Fitting a nanobody to a patch of backbone and hydrophobic side chains

A protein surface that mixes exposed backbone, hydrophobic side chains and charges poses a difficult chemical problem. A binder has to cover the greasy parts closely while supplying partners for the polar groups it takes out of water. Here that surface belongs to a dinitrogenase iron-molybdenum cofactor biosynthesis domain-containing protein from Bacteroidota, and the binder is a 117-residue nanobody.

Target sequence: MSKKKLAMPLENGYLAQHFGHSREFAFFEIEDNKIVKEYRQEPPPHAEGTIPRWLVQNQATDILVGGIGPKAIEILYNQGINVYVGVAVDEAVNLALDFINGDLKFGQNYCHH

Starting nanobody: QVQLVESGGGLVQSGDSLRLSCTASGRTFGIITMGWYRQAPGKRRELVADIISGILKNYADSVKGRFTISRDNTKDTVYLQMNSLKPEDTAVYYCNAKNGALDKDYWGKGTQVTVSS

The two are predicted to dock like this:
Amino acid sequence: MSKKKLAMPLENGYLAQHFGHSREFAFFEIEDNKIVKEYRQEPPPHAEGTIPRWLVQNQATDILVGGIGPKAIEILYNQGINVYVGVAVDEAVNLALDFINGDLKFGQNYCHH
Amino acid sequence: QVQLVESGGGLVQSGDSLRLSCTASGRTFGIITMGWYRQAPGKRRELVADIISGILKNYADSVKGRFTISRDNTKDTVYLQMNSLKPEDTAVYYCNAKNGALDKDYWGKGTQVTVSS
Repeated sequence: MSKKKLAMPLENGYLAQHFGHSREFAFFEIEDNKIVKEYRQEPPPHAEGTIPRWLVQNQATDILVGGIGPKAIEILYNQGINVYVGVAVDEAVNLALDFINGDLKFGQNYCHH
Repeated sequence: QVQLVESGGGLVQSGDSLRLSCTASGRTFGIITMGWYRQAPGKRRELVADIISGILKNYADSVKGRFTISRDNTKDTVYLQMNSLKPEDTAVYYCNAKNGALDKDYWGKGTQVTVSS
């Protein structure tokens, strides 16, 4: 059975553009491709490594962000967390449903120019 | 379903360069990692290089400094620039793509690289 916990930084209920400056994260617990729980938490103060460690402590498996640096990606990846960079701004639940359905767009992968 | 098509393999001399490319087509949303594996006759398939989230690059020790991976996110295409090729680089090179949300790996059919002395 597949269990995932999807995390994303929020700003006013929408995906925040920067990983490290958000004061609220949404978490979606996903079992068998269904959202079984949603909750919000305030992250610790931004400092080197604090937010990645906090995400590990919350058992996040996947993170959606607009922007993030390679050091933060490396920390998260080494802990087994997938990071989806360049995700378009949308409401948290819409992004979670796109993720579940395998339709999540990120990194502007589908810009044909 | 995702299809991966490799190109750029061939027969070259020691010291030459080759550039492999791999284009993903089909339902390509959610692919978080693309990369290259290789398998020589009688050996296990090994990771050569991958690129994670379009940003983090990893290389096998045997190719560091000689090979460069890159990804064109606008075309779902990954490249492997192989410089200073050696006979021990001779193998079938396979493109790989991973979808993290679906927990699925996709593999190309492979392209032969042969390096003669």

All structures and binding changes described here are computational predictions, not laboratory observations. Numbering runs sequentially along each chain and follows no antibody scheme. Each variant is made from the best design so far, called the parent, and its substitutions lie in the binding loops CDR1, CDR2 and CDR3.

The first variant changes Ser53 to Asp in CDR2, where the serine hydrogen bonds to the backbone of target Val83. The predicted result is a loss of binding relative to the parent, so serine stays. The variant has no reliable bound structure, but a larger, charged side chain probably fits poorly against this target strand.

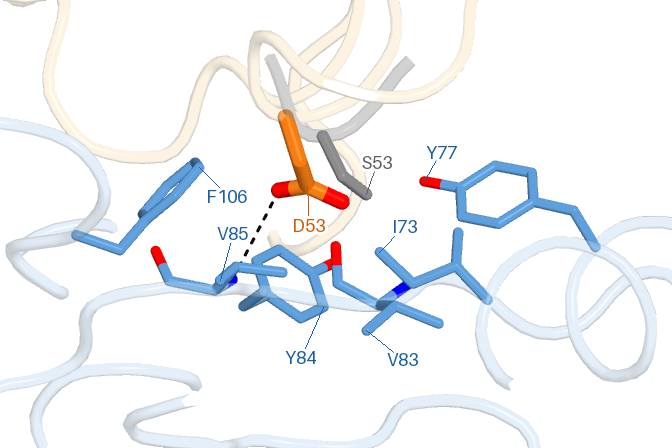
Ser53 to Asp near target Ile73, Val83 and Val85, with the old side chain in gray, the new one in orange and target residues in blue. Dashes in these pictures mark polar contacts in a single prediction; only those that persist from model to model count as bonds in the text.

Changing Ser53 to Gly removes the side chain that reaches target Val83. The prediction is lower affinity, and the substitution is dropped. No dependable contacts emerge. Glycine may leave a gap or make the loop too flexible, so the missing hydroxyl need not be the cause.

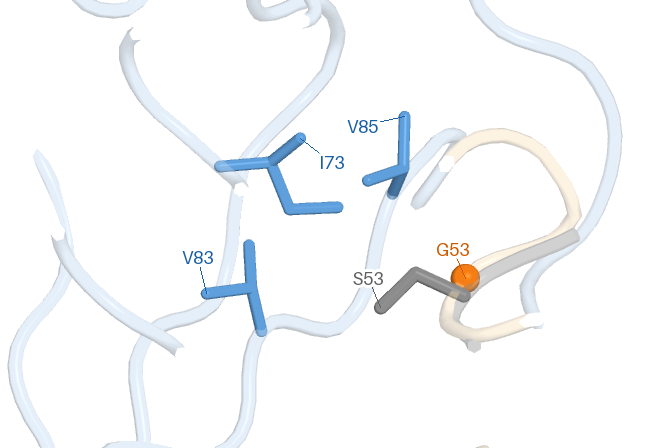
Ser53 to Gly beside target Ile73, Val83 and Val85.

In CDR1, Phe29 to Glu replaces a ring that rests against target Asp103 and Lys105. The computed effect on binding is about neutral, and the parent is kept. Glutamate only grazes target Gly102 and Leu104, suggesting that the ring's original contacts contribute little.

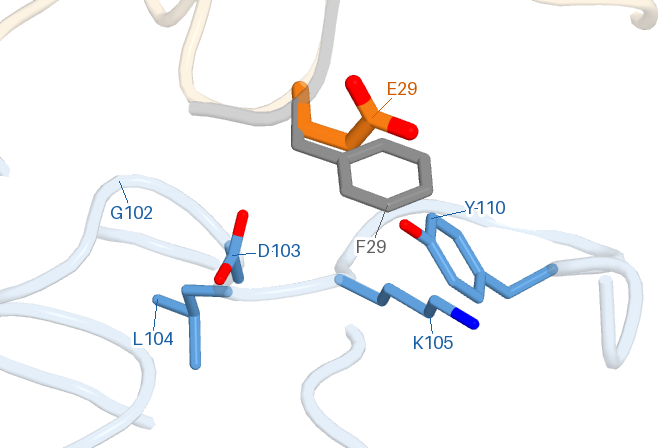
Phe29 to Glu beside the target loop from Gly102 to Lys105.

The next variant pairs Phe29 to Val with Asp103 to Tyr in the binder's CDR3. The phenylalanine meets target Asp103 and Lys105, while the binder's own Asp103 forms a salt bridge with target Lys4. Together they leave the modelled hold looser, and neither is retained. The binding geometry is uncertain. Losing the charge pair is a plausible cause, but the two effects cannot be separated.

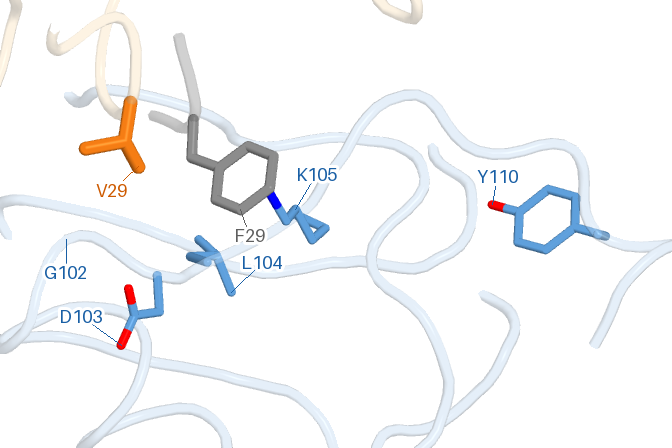
Phe29 to Val near target Asp103, Leu104 and Lys105.

Ile31 to Thr and Ile32 to Val shrink two CDR1 neighbors. Ile31 just brushes target Phe106, whereas Ile32 lies against target Asn82, Val83 and Tyr84. The parent is expected to remain the better binder. The variant cannot be placed with confidence; shortening residue 32 may weaken packing on the strand, though the threonine could also matter.

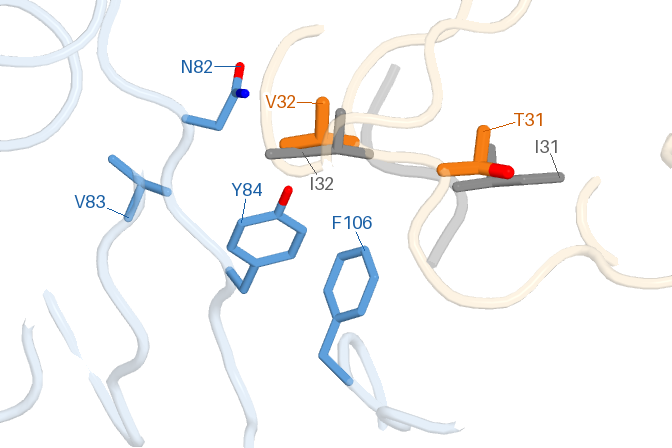
Ile31 to Thr and Ile32 to Val near target Asn82, Val83, Tyr84 and Phe106.

Gly100 to His adds a side chain in CDR3, where the binder's backbone hydrogen bonds to target Lys4. This variant underperforms the parent in predicted binding and is set aside. Its contacts are unresolved, but glycine may allow a close approach or a backbone bend that histidine cannot.

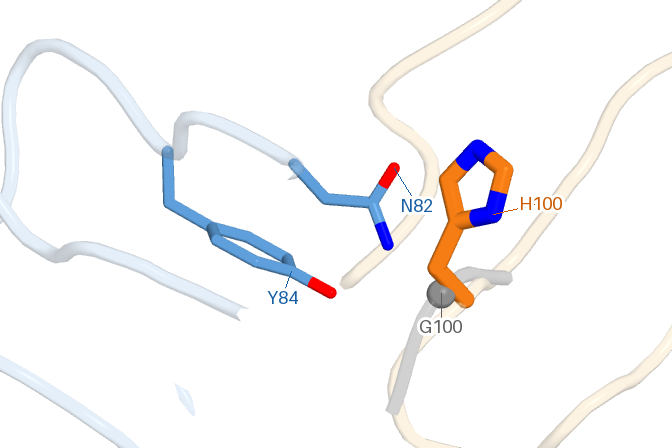
Gly100 to His near target Asn82 and Tyr84.

Ile32 to Asn comes with Lys57 to Ile in CDR2. Ile32 covers target Asn82 through Tyr84, while Lys57 has no persistent partner on the target. Computed binding falls relative to the parent, which is kept. With no trustworthy arrangement to inspect, a polar amide in a packing position is the natural suspect, although neither substitution is tested alone.

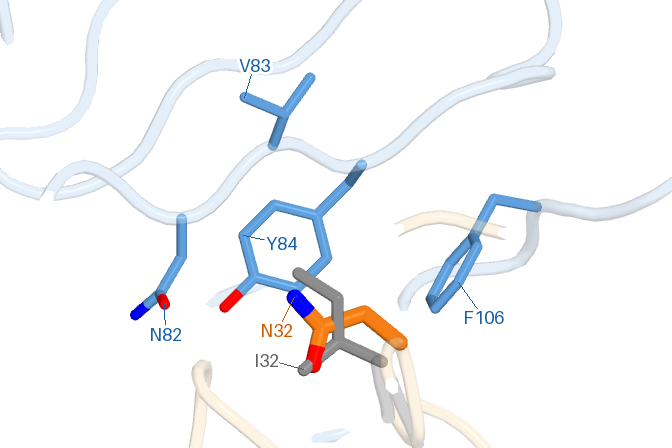
Ile32 to Asn near target Asn82, Val83, Tyr84 and Phe106.

Gly100 to Leu puts a hydrophobic side chain on the residue whose backbone meets target Lys4. The predicted outcome is a loss of affinity, so glycine stays. No clear binding mode appears. Similar results from leucine and histidine point toward a problem of space or backbone shape.

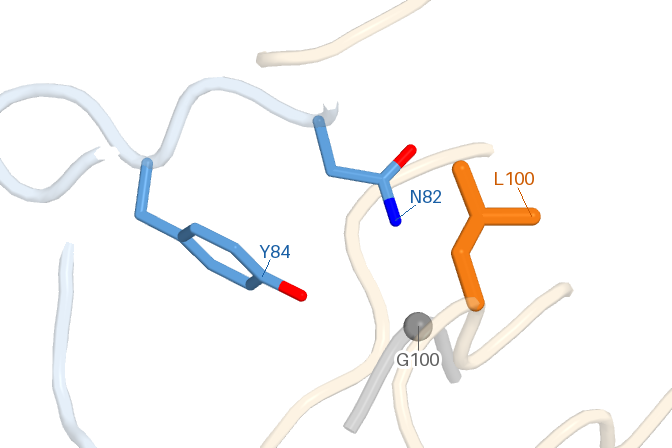
Gly100 to Leu, overlaid on the earlier design's pose, near target Asn82 and Tyr84.

Ser53 to Asn and Ile55 to Thr both alter CDR2. The serine bonds to the backbone of target Val83, and the isoleucine sits against target Pro70, Ile73 and Val85. The modelled effect on binding is unfavorable, and both are discarded. The new contacts are uncertain. Asparagine may crowd the strand, threonine may cover the hydrophobic patch less well, or both.

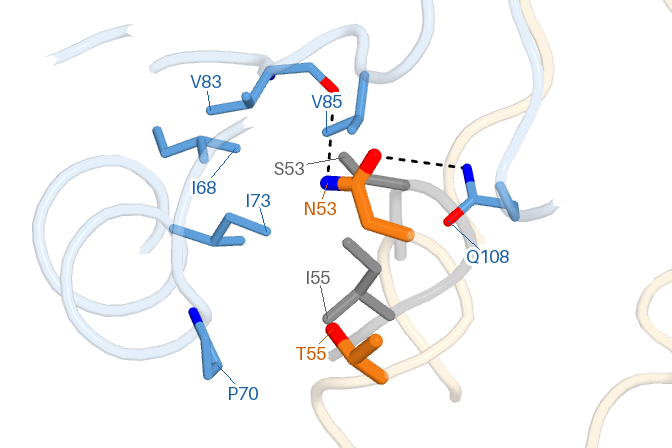
Ser53 to Asn and Ile55 to Thr near target Pro70, Ile73, Val83 and Val85.

Asn99 to Asp adds a negative charge at a CDR3 position with no lasting target contact. It leaves the predicted hold tighter, and this variant becomes the parent. Asp99 makes no steady contact either, but the interface shifts elsewhere. Binder Ile32 gains packing with target Phe106, and binder Ser53 with target Ile73 and Val83. Meanwhile, binder Arg27 loses its salt bridge to target Asp103, and binder Phe29 leaves target Asp103 and Lys105. An indirect effect on loop shape or orientation is plausible, though the contacts do not show how it arises.

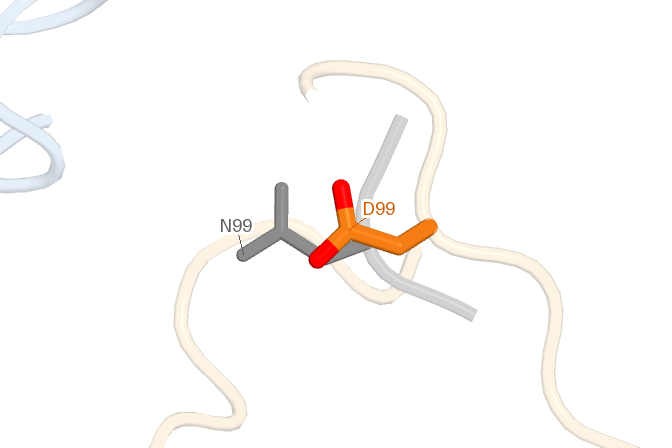
Asn99 to Asp, with no target residue close enough to be drawn.

In this parent, the backbone of Gly100 hydrogen bonds to target Lys4 and Asn82. With Gly100 to Gln, the parent is expected to be the far better binder and stays in place. The variant finds no convincing position on the target. Three chemically different replacements now suggest that this spot suits a residue without a side chain.

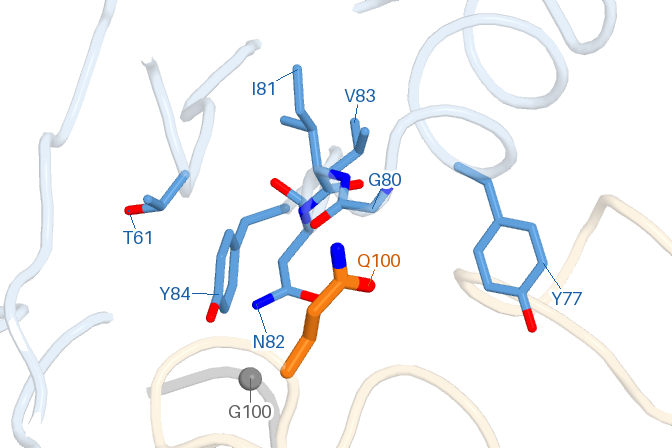
Gly100 to Gln, overlaid on the earlier design's pose, near target Asn82, Val83 and Tyr84.

Leu56 to Ile rearranges a CDR2 side chain that now leans on Ile73 and Glu74 in a target helix. The variant falls far short of the parent in predicted binding, so leucine is retained. There is no reliable complex to explain why. Isoleucine is equally large but branches nearer the backbone, which may disturb the loop or its fit to the helix.

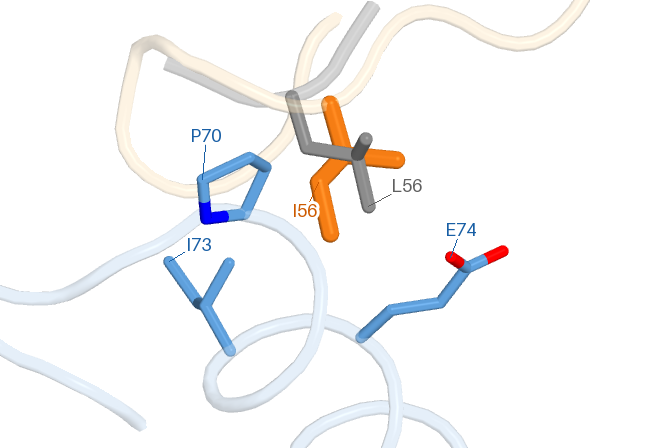
Leu56 to Ile beside target Pro70, Ile73 and Glu74.

Phe29 to Met replaces a ring that now only skims target Gly102, Leu104 and Phe106. The computed result is weaker binding, and the parent stands. Methionine packs against target Lys105, and binder Ile55 gains contact with target Pro70. These added contacts do not explain the loss.

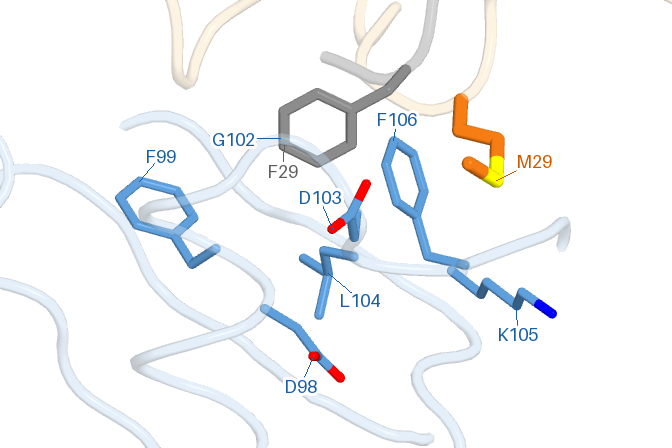
Phe29 to Met near target Gly102, Leu104, Lys105 and Phe106.

Phe29 to Trp is combined with Ser53 to Ala. Phe29 lightly touches the same target loop, while Ser53 packs against target Ile73 and Val83 and bonds to the latter's backbone. The prediction is a gain of affinity, and both substitutions enter the parent. Tryptophan rests on target Gly102, and alanine keeps the serine's packing without its hydrogen bond. A broad ring may suit the exposed backbone at a glycine, and a methyl group suits hydrophobic neighbors, but neither substitution can be credited alone.

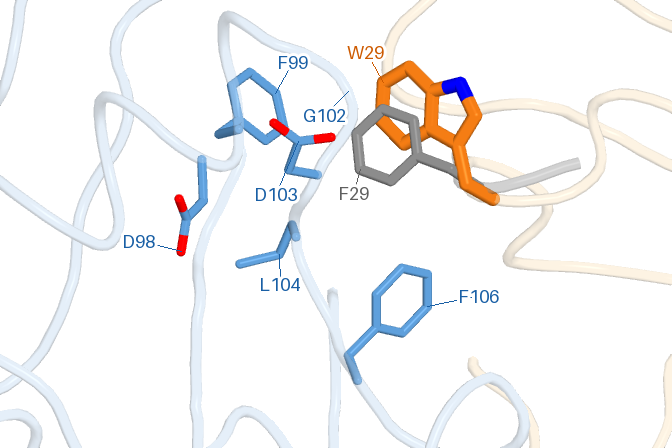
Phe29 to Trp near target Phe99, Gly102 and Leu104.

Trp29 to Lys exchanges the ring on target Gly102 for a flexible, positively charged chain. The predicted effect on binding is strongly unfavorable, so tryptophan stays. The lysine's contacts cannot be assigned. Lost ring packing may matter, and since glutamate is tolerated here in the starting design, the sign of the charge may too.

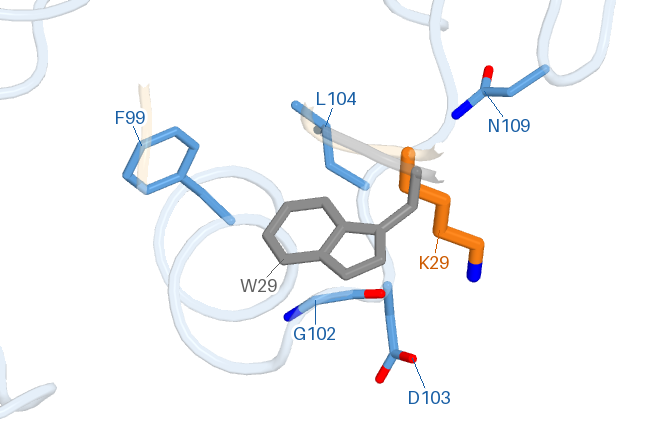
Trp29 to Lys, overlaid on the earlier design's pose, near target Phe99, Gly102 and Leu104.

Asn58 to Arg lengthens a CDR2 residue that has no consistent contact with the target. It tightens the modelled hold and is carried forward. Arginine packs against target Tyr77, probably because its long chain and flat guanidinium group can reach and cover an aromatic ring.

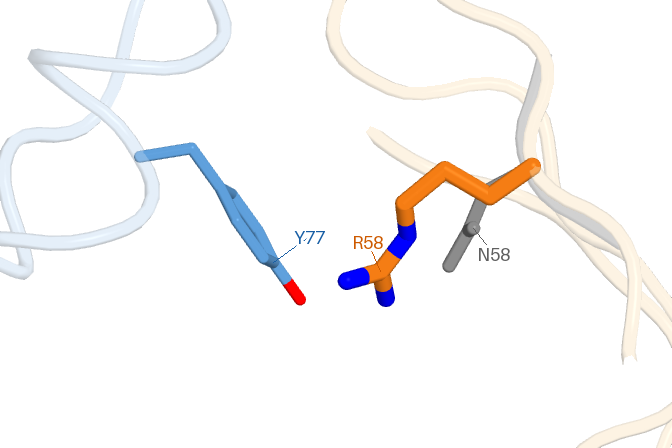
Asn58 to Arg beside target Tyr77.

The best design overall therefore carries Phe29 to Trp, Ser53 to Ala, Asn58 to Arg and Asn99 to Asp. It is predicted to bind far better than the starting nanobody, with moderate confidence in the modelled interface.

Final nanobody: QVQLVESGGGLVQSGDSLRLSCTASGRTWGIITMGWYRQAPGKRRELVADIIAGILKRYADSVKGRFTISRDNTKDTVYLQMNSLKPEDTAVYYCNAKDGALDKDYWGKGTQVTVSS

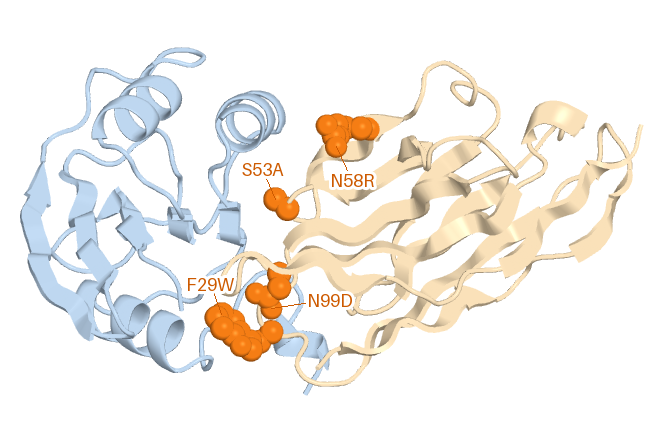
The final complex, with the target in pale blue, the binder in pale orange and side chains that differ from the start as orange spheres.

The predictions favor a binder that combines hydrophobic packing with backbone hydrogen bonds. In CDR2, Ile52, Ala53, Ile55 and Leu56 gather around target Ile73, with a small side chain preferred at 53 and leucine's shape at 56, while the long Arg58 reaches target Tyr77. In CDR1, hydrophobic Ile32 covers target Asn82, Tyr84 and Phe106, and the large ring of Trp29 meets target Phe99, Gly102 and Leu104.

In CDR3, they favor Gly100, whose backbone bonds to target Lys4 and Asn82, and an aspartate at 99 that seems to act indirectly. Binder Ala101 adds a backbone bond to target Tyr84, and binder Asp103 pairs with target Lys4 and hydrogen bonds to target Ser2. On the binder, the predictions argue against bulk at 100, aspartate or glycine at 53, isoleucine at 56, and lysine or methionine at 29. More tentatively, because those substitutions come in pairs, they discourage smaller or more polar residues at 32 and 55 and giving up the acid at 103.